Reshaping a minibinder against a fungal integrase domain

A tryptophan, flanked by nonpolar side chains and a few charges, marks a mostly helical site on an integrase catalytic domain-containing protein from Austropuccinia psidii MF-1. All structures and binding effects here are computed judgments of a modelled interface, not measurements.

Target sequence: MYGLLQHIEEPKHPWETIIMDWVTGLVLGGKENNNACLIIVDWFSKSMRCLPCHKEDTAMDTALLFWNNIISTCGVPKIIISDRDPKFTSEFWTKFYDMLGTKLAFSTA

Starting binder, 67 residues: GLEELRERYDDLMTDYVAARKQIARNAKNEDIAQFVDIVRQIAQQLGEEIVEVKAMIEEAEAEEAAQ

Computed backbone of the complex, before any changes:
Amino acid sequence: MYGLLQHIEEPKHPWETIIMDWVTGLVLGGKENNNACLIIVDWFSKSMRCLPCHKEDTAMDTALLFWNNIISTCGVPKIIISDRDPKFTSEFWTKFYDMLGTKLAFSTA
Amino acid sequence: GLEELRERYDDLMTDYVAARKQIARNAKNEDIAQFVDIVRQIAQQLGEEIVEVKAMIEEAEAEEAAQ
């Protein structure tokens, strides 16, 4: 039916609608030798957070990172906009969005 | 198709196993108890779907064998 419909209403509050993206091929350093970053952008304010992580992280590892750094401080978003990266469309993440009451919207390919 | 069902079964099992490991790893961490509870509920749903998908695979395999 949809999934390509790109009319997302502008949010009225910060952190209500966020963009979530996964970036690999980085050398971030540190004790953990991070090589990836979970990018979160608040659509309302354009505020960006880069959460260092590893490309080998499981869906559950990434969800915990998101919980600790975004949900705990900013609340549960109503809408997450993401590409169709398998990391965010897994069976776990689909149910995770549902449990949170968050809608997943995909950017146009 | 049968190939798609098997692929989904594998994906469900992967997430189920990882969810169970996350629960065990963090069972006593009260700082994230709410997160662990959510993962526990998701693991239950994944388990239910695994049973359903396995039944669908077995039915499809039996149907192909009968042809």
């Amino acid at each position: 039916m949809y999934g390509l419909l790109q009319h997302i209403e502008e949010p009225k509050h910060p952190w209500e609608t966020i963009i979530m993206d996964w970036v690999t091929g980085l050398v971030l350093g540190g004790k953990e030798n991070n090589n990836a970053c979970l990018i979160i952008v608040d659509w309302f304010s354009k505020s960006m957070r880069c959460l260092p992580c590893h490309k080998e992280d499981t869906a559950m590892d990434t969800a915990l990172l998101f919980w600790n750094n975004i949900i705990s401080t900013c609340g549960v978003p109503k809408i997450i906009i993401s590409d169709r990266d398998p990391k965010f469309t897994s069976e776990f993440w689909t149910k995770f969005y549902d449990m949170l009451g968050t809608k997943l919207a995909f950017s146009t390919a | 198709g049968l190939e798609e069902l098997r692929e989904r079964y594998d994906d469900l099992m992967t997430d189920y196993v990882a969810a169970r490991k996350q629960i065990a790893r963090n069972a006593k961490n009260e700082d994230i108890a709410q997160f662990v509870d959510i993962v526990r509920q998701i693991a239950q749903q994944l388990g239910e779907e695994i049973v359903e998908v396995k039944a669908m695979i077995e039915e499809a395999e039996a149907e192909e064998a009968a042809q």

That tryptophan is the target's W67. The binder's second helix lays F35, I38 and I42 across the patch it forms with A63, L64, F92, F96 and M99, while the first helix makes polar contacts near the target's D61 and E91. Each mutant is compared with the current lead, initially this starting binder.

D15S+F35Y+E49R is strongly disfavored by the calculation, which finds no reliable placement for the binder. Its D15 had hydrogen-bonded to the backbone of the target's E91 and F92, and serine may be too short for that. Tyrosine brings a hydroxyl into the nonpolar patch, and arginine reverses the charge that paired with the target's K95.

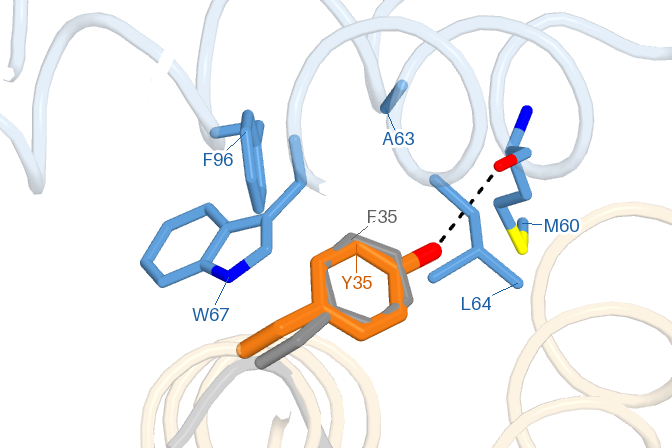
F35Y beside the target's M60, A63, L64, W67 and F96, with the old side chain gray, the new one orange and target residues blue. The close-ups each come from a single predicted structure, whose polar contacts are dashed; the discussion ignores those that don't recur across predictions.

Q22L+Q34E+Q45E+M56E leaves predicted binding essentially unchanged and is not kept. Leucine still touches the target's M60 but cannot hydrogen-bond to its backbone, while the binder's E45 gains a salt bridge to the target's K95. These effects may cancel. Binder position 34 stays against the target's W67, and 56 has no lasting contact.

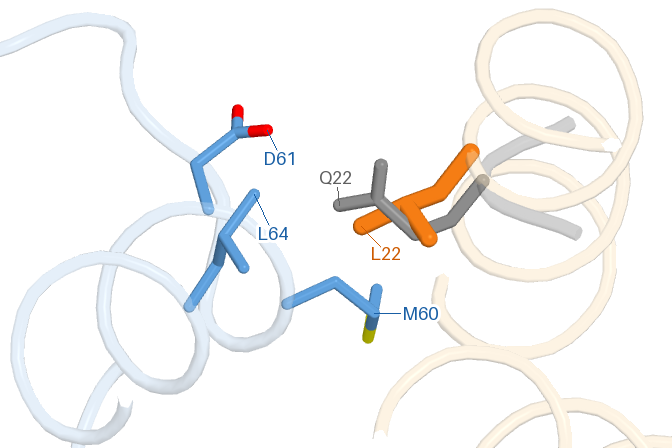
Q22L with the target's M60, D61 and L64.

With L12H+Q41R+L46I+E49Q, the modelled interaction gets much weaker. Arginine preserves contact with the target's M99, but histidine only grazes its E91, isoleucine leaves its K95, and neutral glutamine gives up the K95 salt bridge. The binder's untouched R8 and D15 also lose their salt bridge and hydrogen bonds, suggesting that this whole edge loosens.

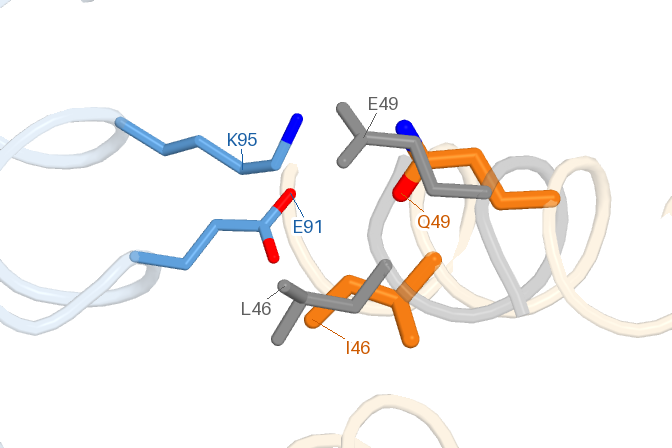
E49Q and L46I near the target's E91 and K95.

L12F+D15S+Q22R+F35Y is predicted to impair binding severely, leaving no trustworthy complex. The D15S and F35Y pair recurs, now with bulkier side chains facing the target's E91 and M60. The shared pair is suspect, but its members cannot be separated.

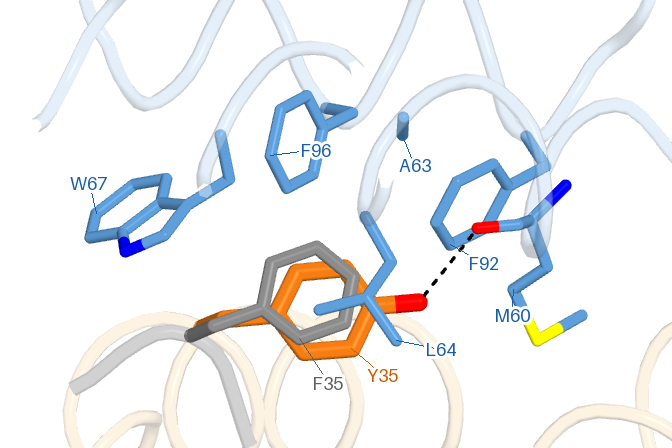
F35Y among the target's M60, A63, L64, W67, F92 and F96.

The calculation heavily disfavors D15E+F35Y+I42V+L46Q, and the binder's position becomes uncertain. Glutamate keeps the charge of D15 but may overshoot the target backbone. Valine shortens a side chain nestled among the target's F92, K95, F96 and M99, glutamine makes a K95 contact polar, and tyrosine 35 is again present.

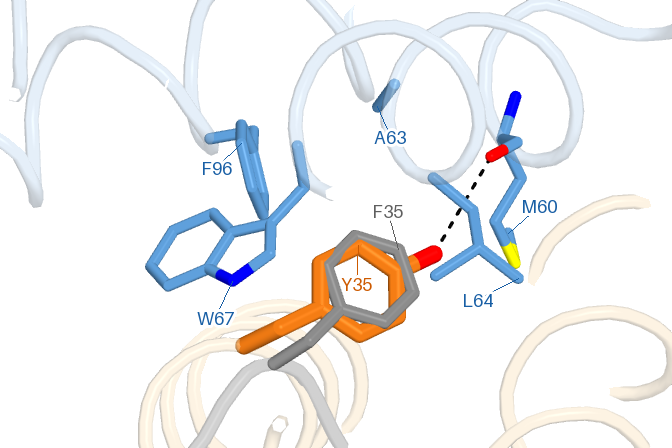
F35Y facing the target's M60, A63, L64, W67 and F96.

For R8E+D15K+Q34K, predicted binding falls sharply, with no dependable docking. The binder's R8 had paired with the target's E91, which glutamate would repel. Lysine 15 cannot accept backbone hydrogen bonds as aspartate can, and lysine 34 adds charge beside the target's W67. The nonpolar core alone seems insufficient.

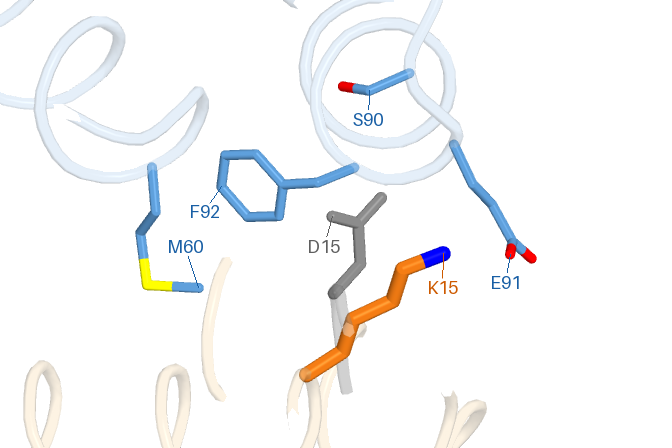
D15K near the target's M60, S90, E91 and F92.

R25N+I32M+F35I+L46Q makes the modelled interaction far weaker, and no convincing arrangement emerges. Asparagine removes the charge that met the target's D61, while methionine and glutamine alter contacts with its L64 and K95. Isoleucine 35 is nonpolar, but may not fill the space a flat ring occupies beside the target's W67.

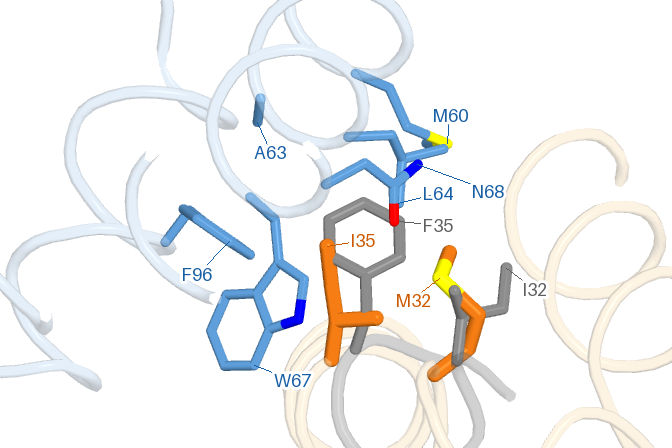
F35I and I32M with the target's M60, A63, L64, W67, N68 and F96.

R8L+Q45A+L46N is also strongly disfavored, without a credible bound structure. Leucine cannot form the salt bridge to the target's E91, and both other substitutions shorten side chains that rested against its K95. Lysine has a long hydrocarbon stem, and uncovering it may be costly.

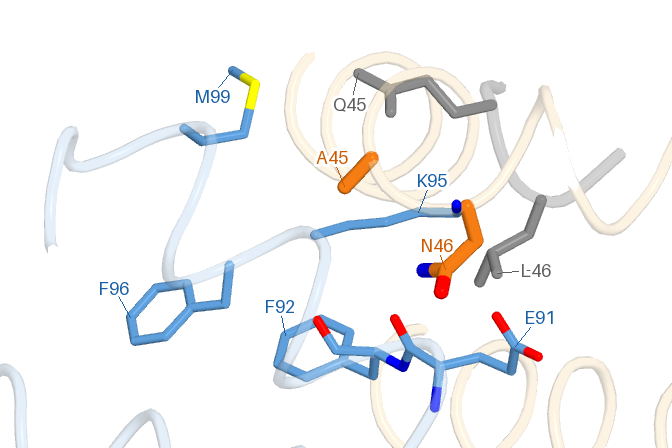
L46N and Q45A, laid onto the earlier design's pose, near the target's E91, F92, K95, F96 and M99.

A large loss of binding is predicted for R8F+Q22E+I38R, whose placement is unresolved. The partner of the target's E91 is removed again, and glutamate 22 lands near its acidic D61. Arginine replaces an isoleucine lying against the target's W67, F96 and M99, where a charge would probably be poorly accommodated.

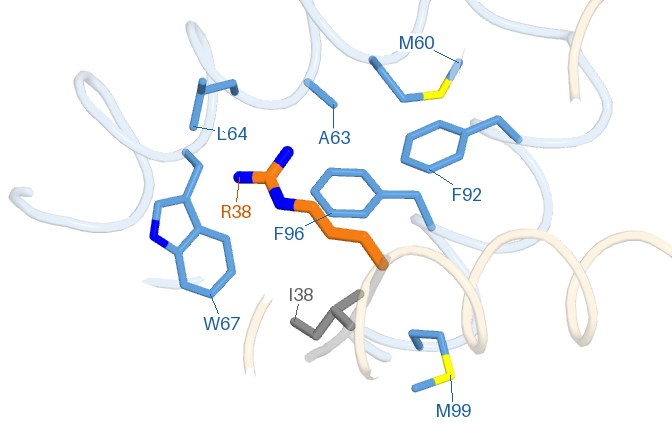
I38R, laid onto the earlier design's pose, among the target's M60, A63, L64, W67, F92, F96 and M99.

D11N+Q34E+Q45M is predicted to improve binding and becomes the current lead. The binder's Q45 touched only the target's K95, whereas methionine also reaches M99, plausibly extending the nonpolar interface. Binder position 11 has no persistent contact, and 34 stays against the target's W67. Q45M is the most visible explanation, though it is not isolated.

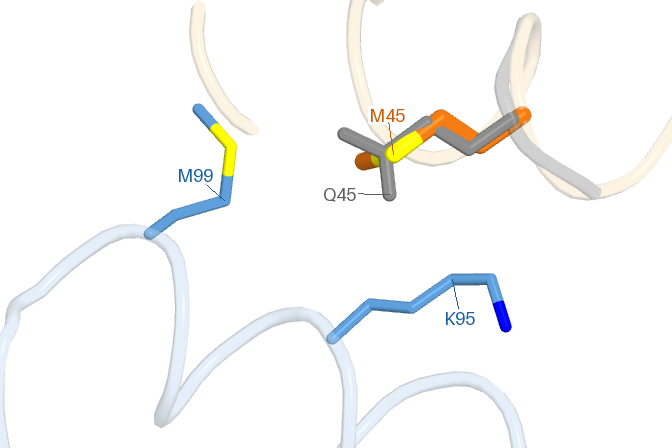
Q45M against the target's K95 and M99.

The modelled interaction gets stronger with Q22M+E30P+E49D, and all three substitutions carry forward. Methionine gives up a hydrogen bond but keeps nonpolar contact with the target's M60. Aspartate retains both the salt bridge to the target's K95 and the like-charge proximity to its E91, against which the binder's R8 now also rests. Proline makes no lasting contact but may stiffen the binder's loop. The contacts do not clearly explain the gain.

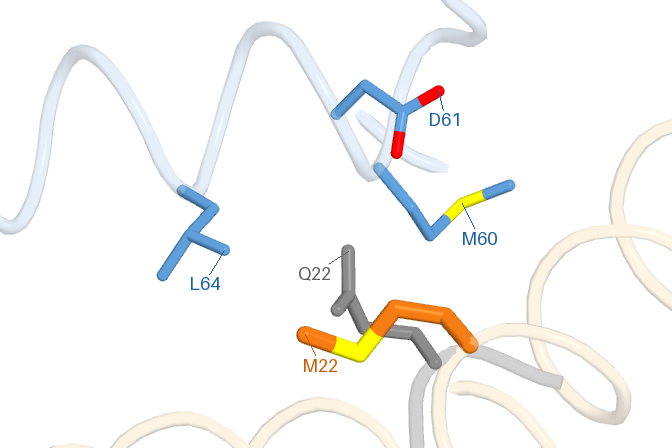
Q22M beside the target's M60, D61 and L64.

A18G+N26K+I32L+A62K is favored by the calculation and takes over as the current lead. Glycine trades contact with the target's T58 for a faint one with M60. Leucine keeps contact with the target's L64, which lysine 26 just brushes, while lysine 62 stays clear of the target. The binder's A19 shifts from the target's M60 to F92, and its M22 adds contact with D61, so the first helix may be settling more snugly.

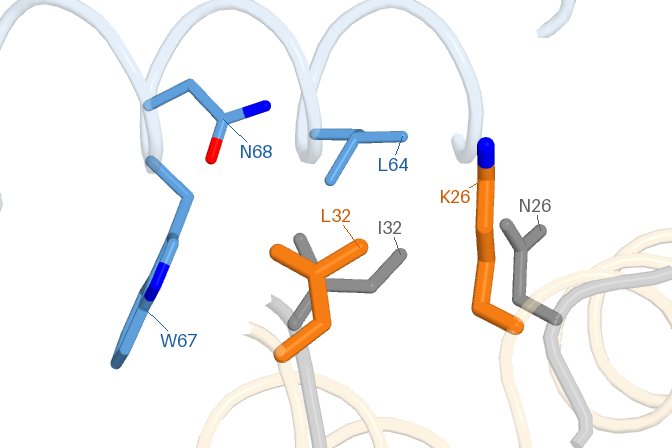
I32L and N26K near the target's L64, W67 and N68.

A19R+L32N+I42L is predicted to impair binding greatly, and the complex is no longer well defined. Arginine may crowd the target's F92, where alanine fitted, and asparagine is a poor partner for its L64. Leucine 42 changes the branching of a side chain fitted among the target's F92, K95, F96 and M99.

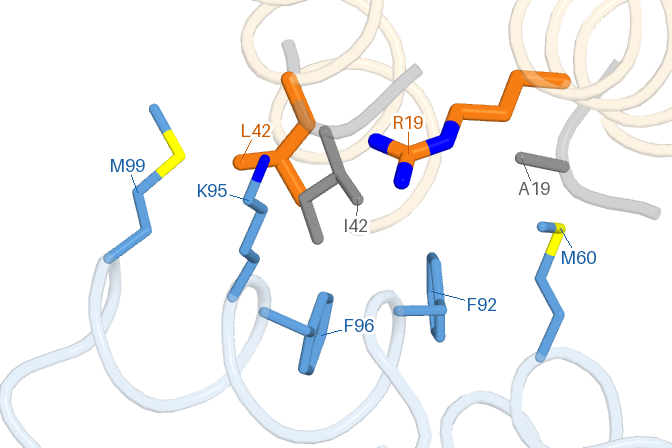
I42L and A19R with the target's M60, F92, K95, F96 and M99.

R8Q+M22L+F35Y+L46M is strongly disfavored by the calculation. Tyrosine keeps the old ring's contacts and adds hydrogen bonds to the backbone of the target's M60 and L64, while methionine 46 additionally reaches its F92. However, glutamine loses the salt bridge to the target's E91, leucine retains its M60 but not D61 or L64, and the binder's A19 leaves the target's F92. These losses may outweigh the new bonds, so tyrosine cannot be blamed alone.

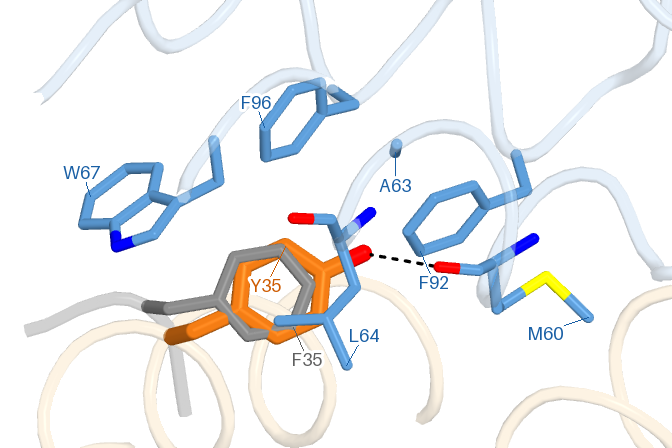
F35Y surrounded by the target's M60, A63, L64, W67, F92 and F96.

Under L12F+F35E+V39A+Q41H, the modelled interaction weakens drastically and no reliable binding mode remains. Glutamate puts a charge where phenylalanine met the target's A63, L64, W67 and F96, and alanine probably leaves a gap beside its F92. The other substitutions place rings against the target's E91 and M99.

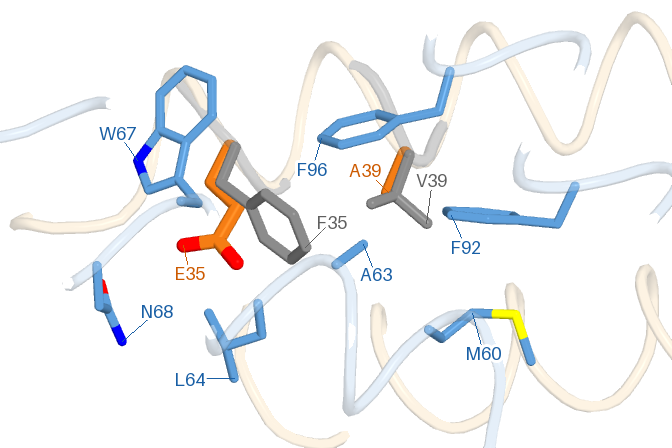
F35E and V39A, laid onto the earlier design's pose, with the target's M60, A63, L64, W67, N68, F92 and F96.

F35Q+Q41E+L46N is predicted to bind far more weakly, again without a dependable structure. Glutamine 35 is uncharged but still a polar substitute for the ring. Glutamate adds charge beside the target's M99, and asparagine replaces the leucine lying along its E91 and K95, so lost nonpolar contact is a likely cause.

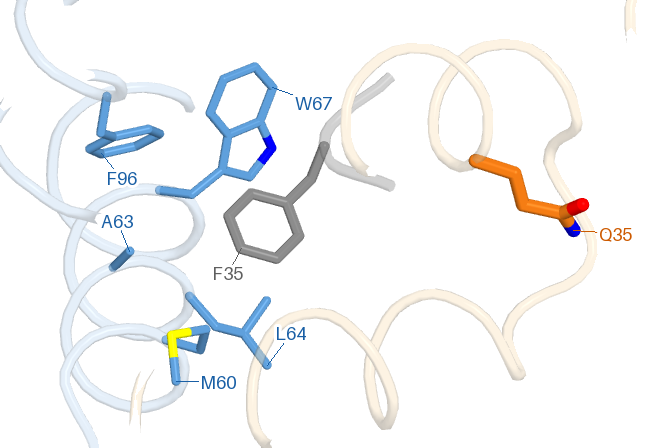
F35Q, laid onto the earlier design's pose, facing the target's M60, A63, L64, W67 and F96.

The best design overall combines D11N+Q34E+Q45M, Q22M+E30P+E49D and A18G+N26K+I32L+A62K. Its interface is confidently modelled, and it is predicted to bind far better than the starting binder.

Final sequence: GLEELRERYDNLMTDYVGARKMIARKAKNPDLAEFVDIVRQIAQMLGEDIVEVKAMIEEAEKEEAAQ

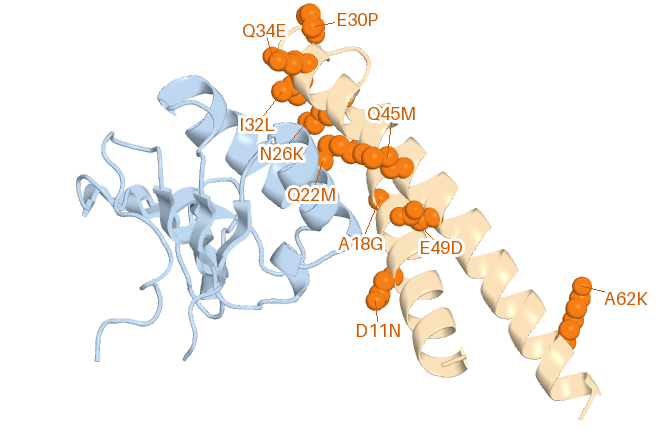
The whole final complex, with the target pale blue, the binder pale orange and side chains that differ from the start as orange spheres.

Against this target, the predictions favor a nonpolar core of binder residues F35, I38, V39 and I42 over the patch around the target's W67, F92 and F96. At the rim, they favor methionine at binder positions 22 and 45, reaching the target's M60 and M99, a small residue at 19, and leucine at 12, 32 and 46.

They also favor keeping the binder's polar anchors: R8 for the target's E91, D15 for the backbone of its E91 and F92, R25 for its D61, and an acid at binder position 49 for its K95. Every mutant altering binder position 8, 15, 35 or 46 is strongly disfavored, although these substitutions always come with others, so individual blame is inferred. The predictions argue against putting polar or charged groups in the core, shrinking its side chains, or removing the anchors around it.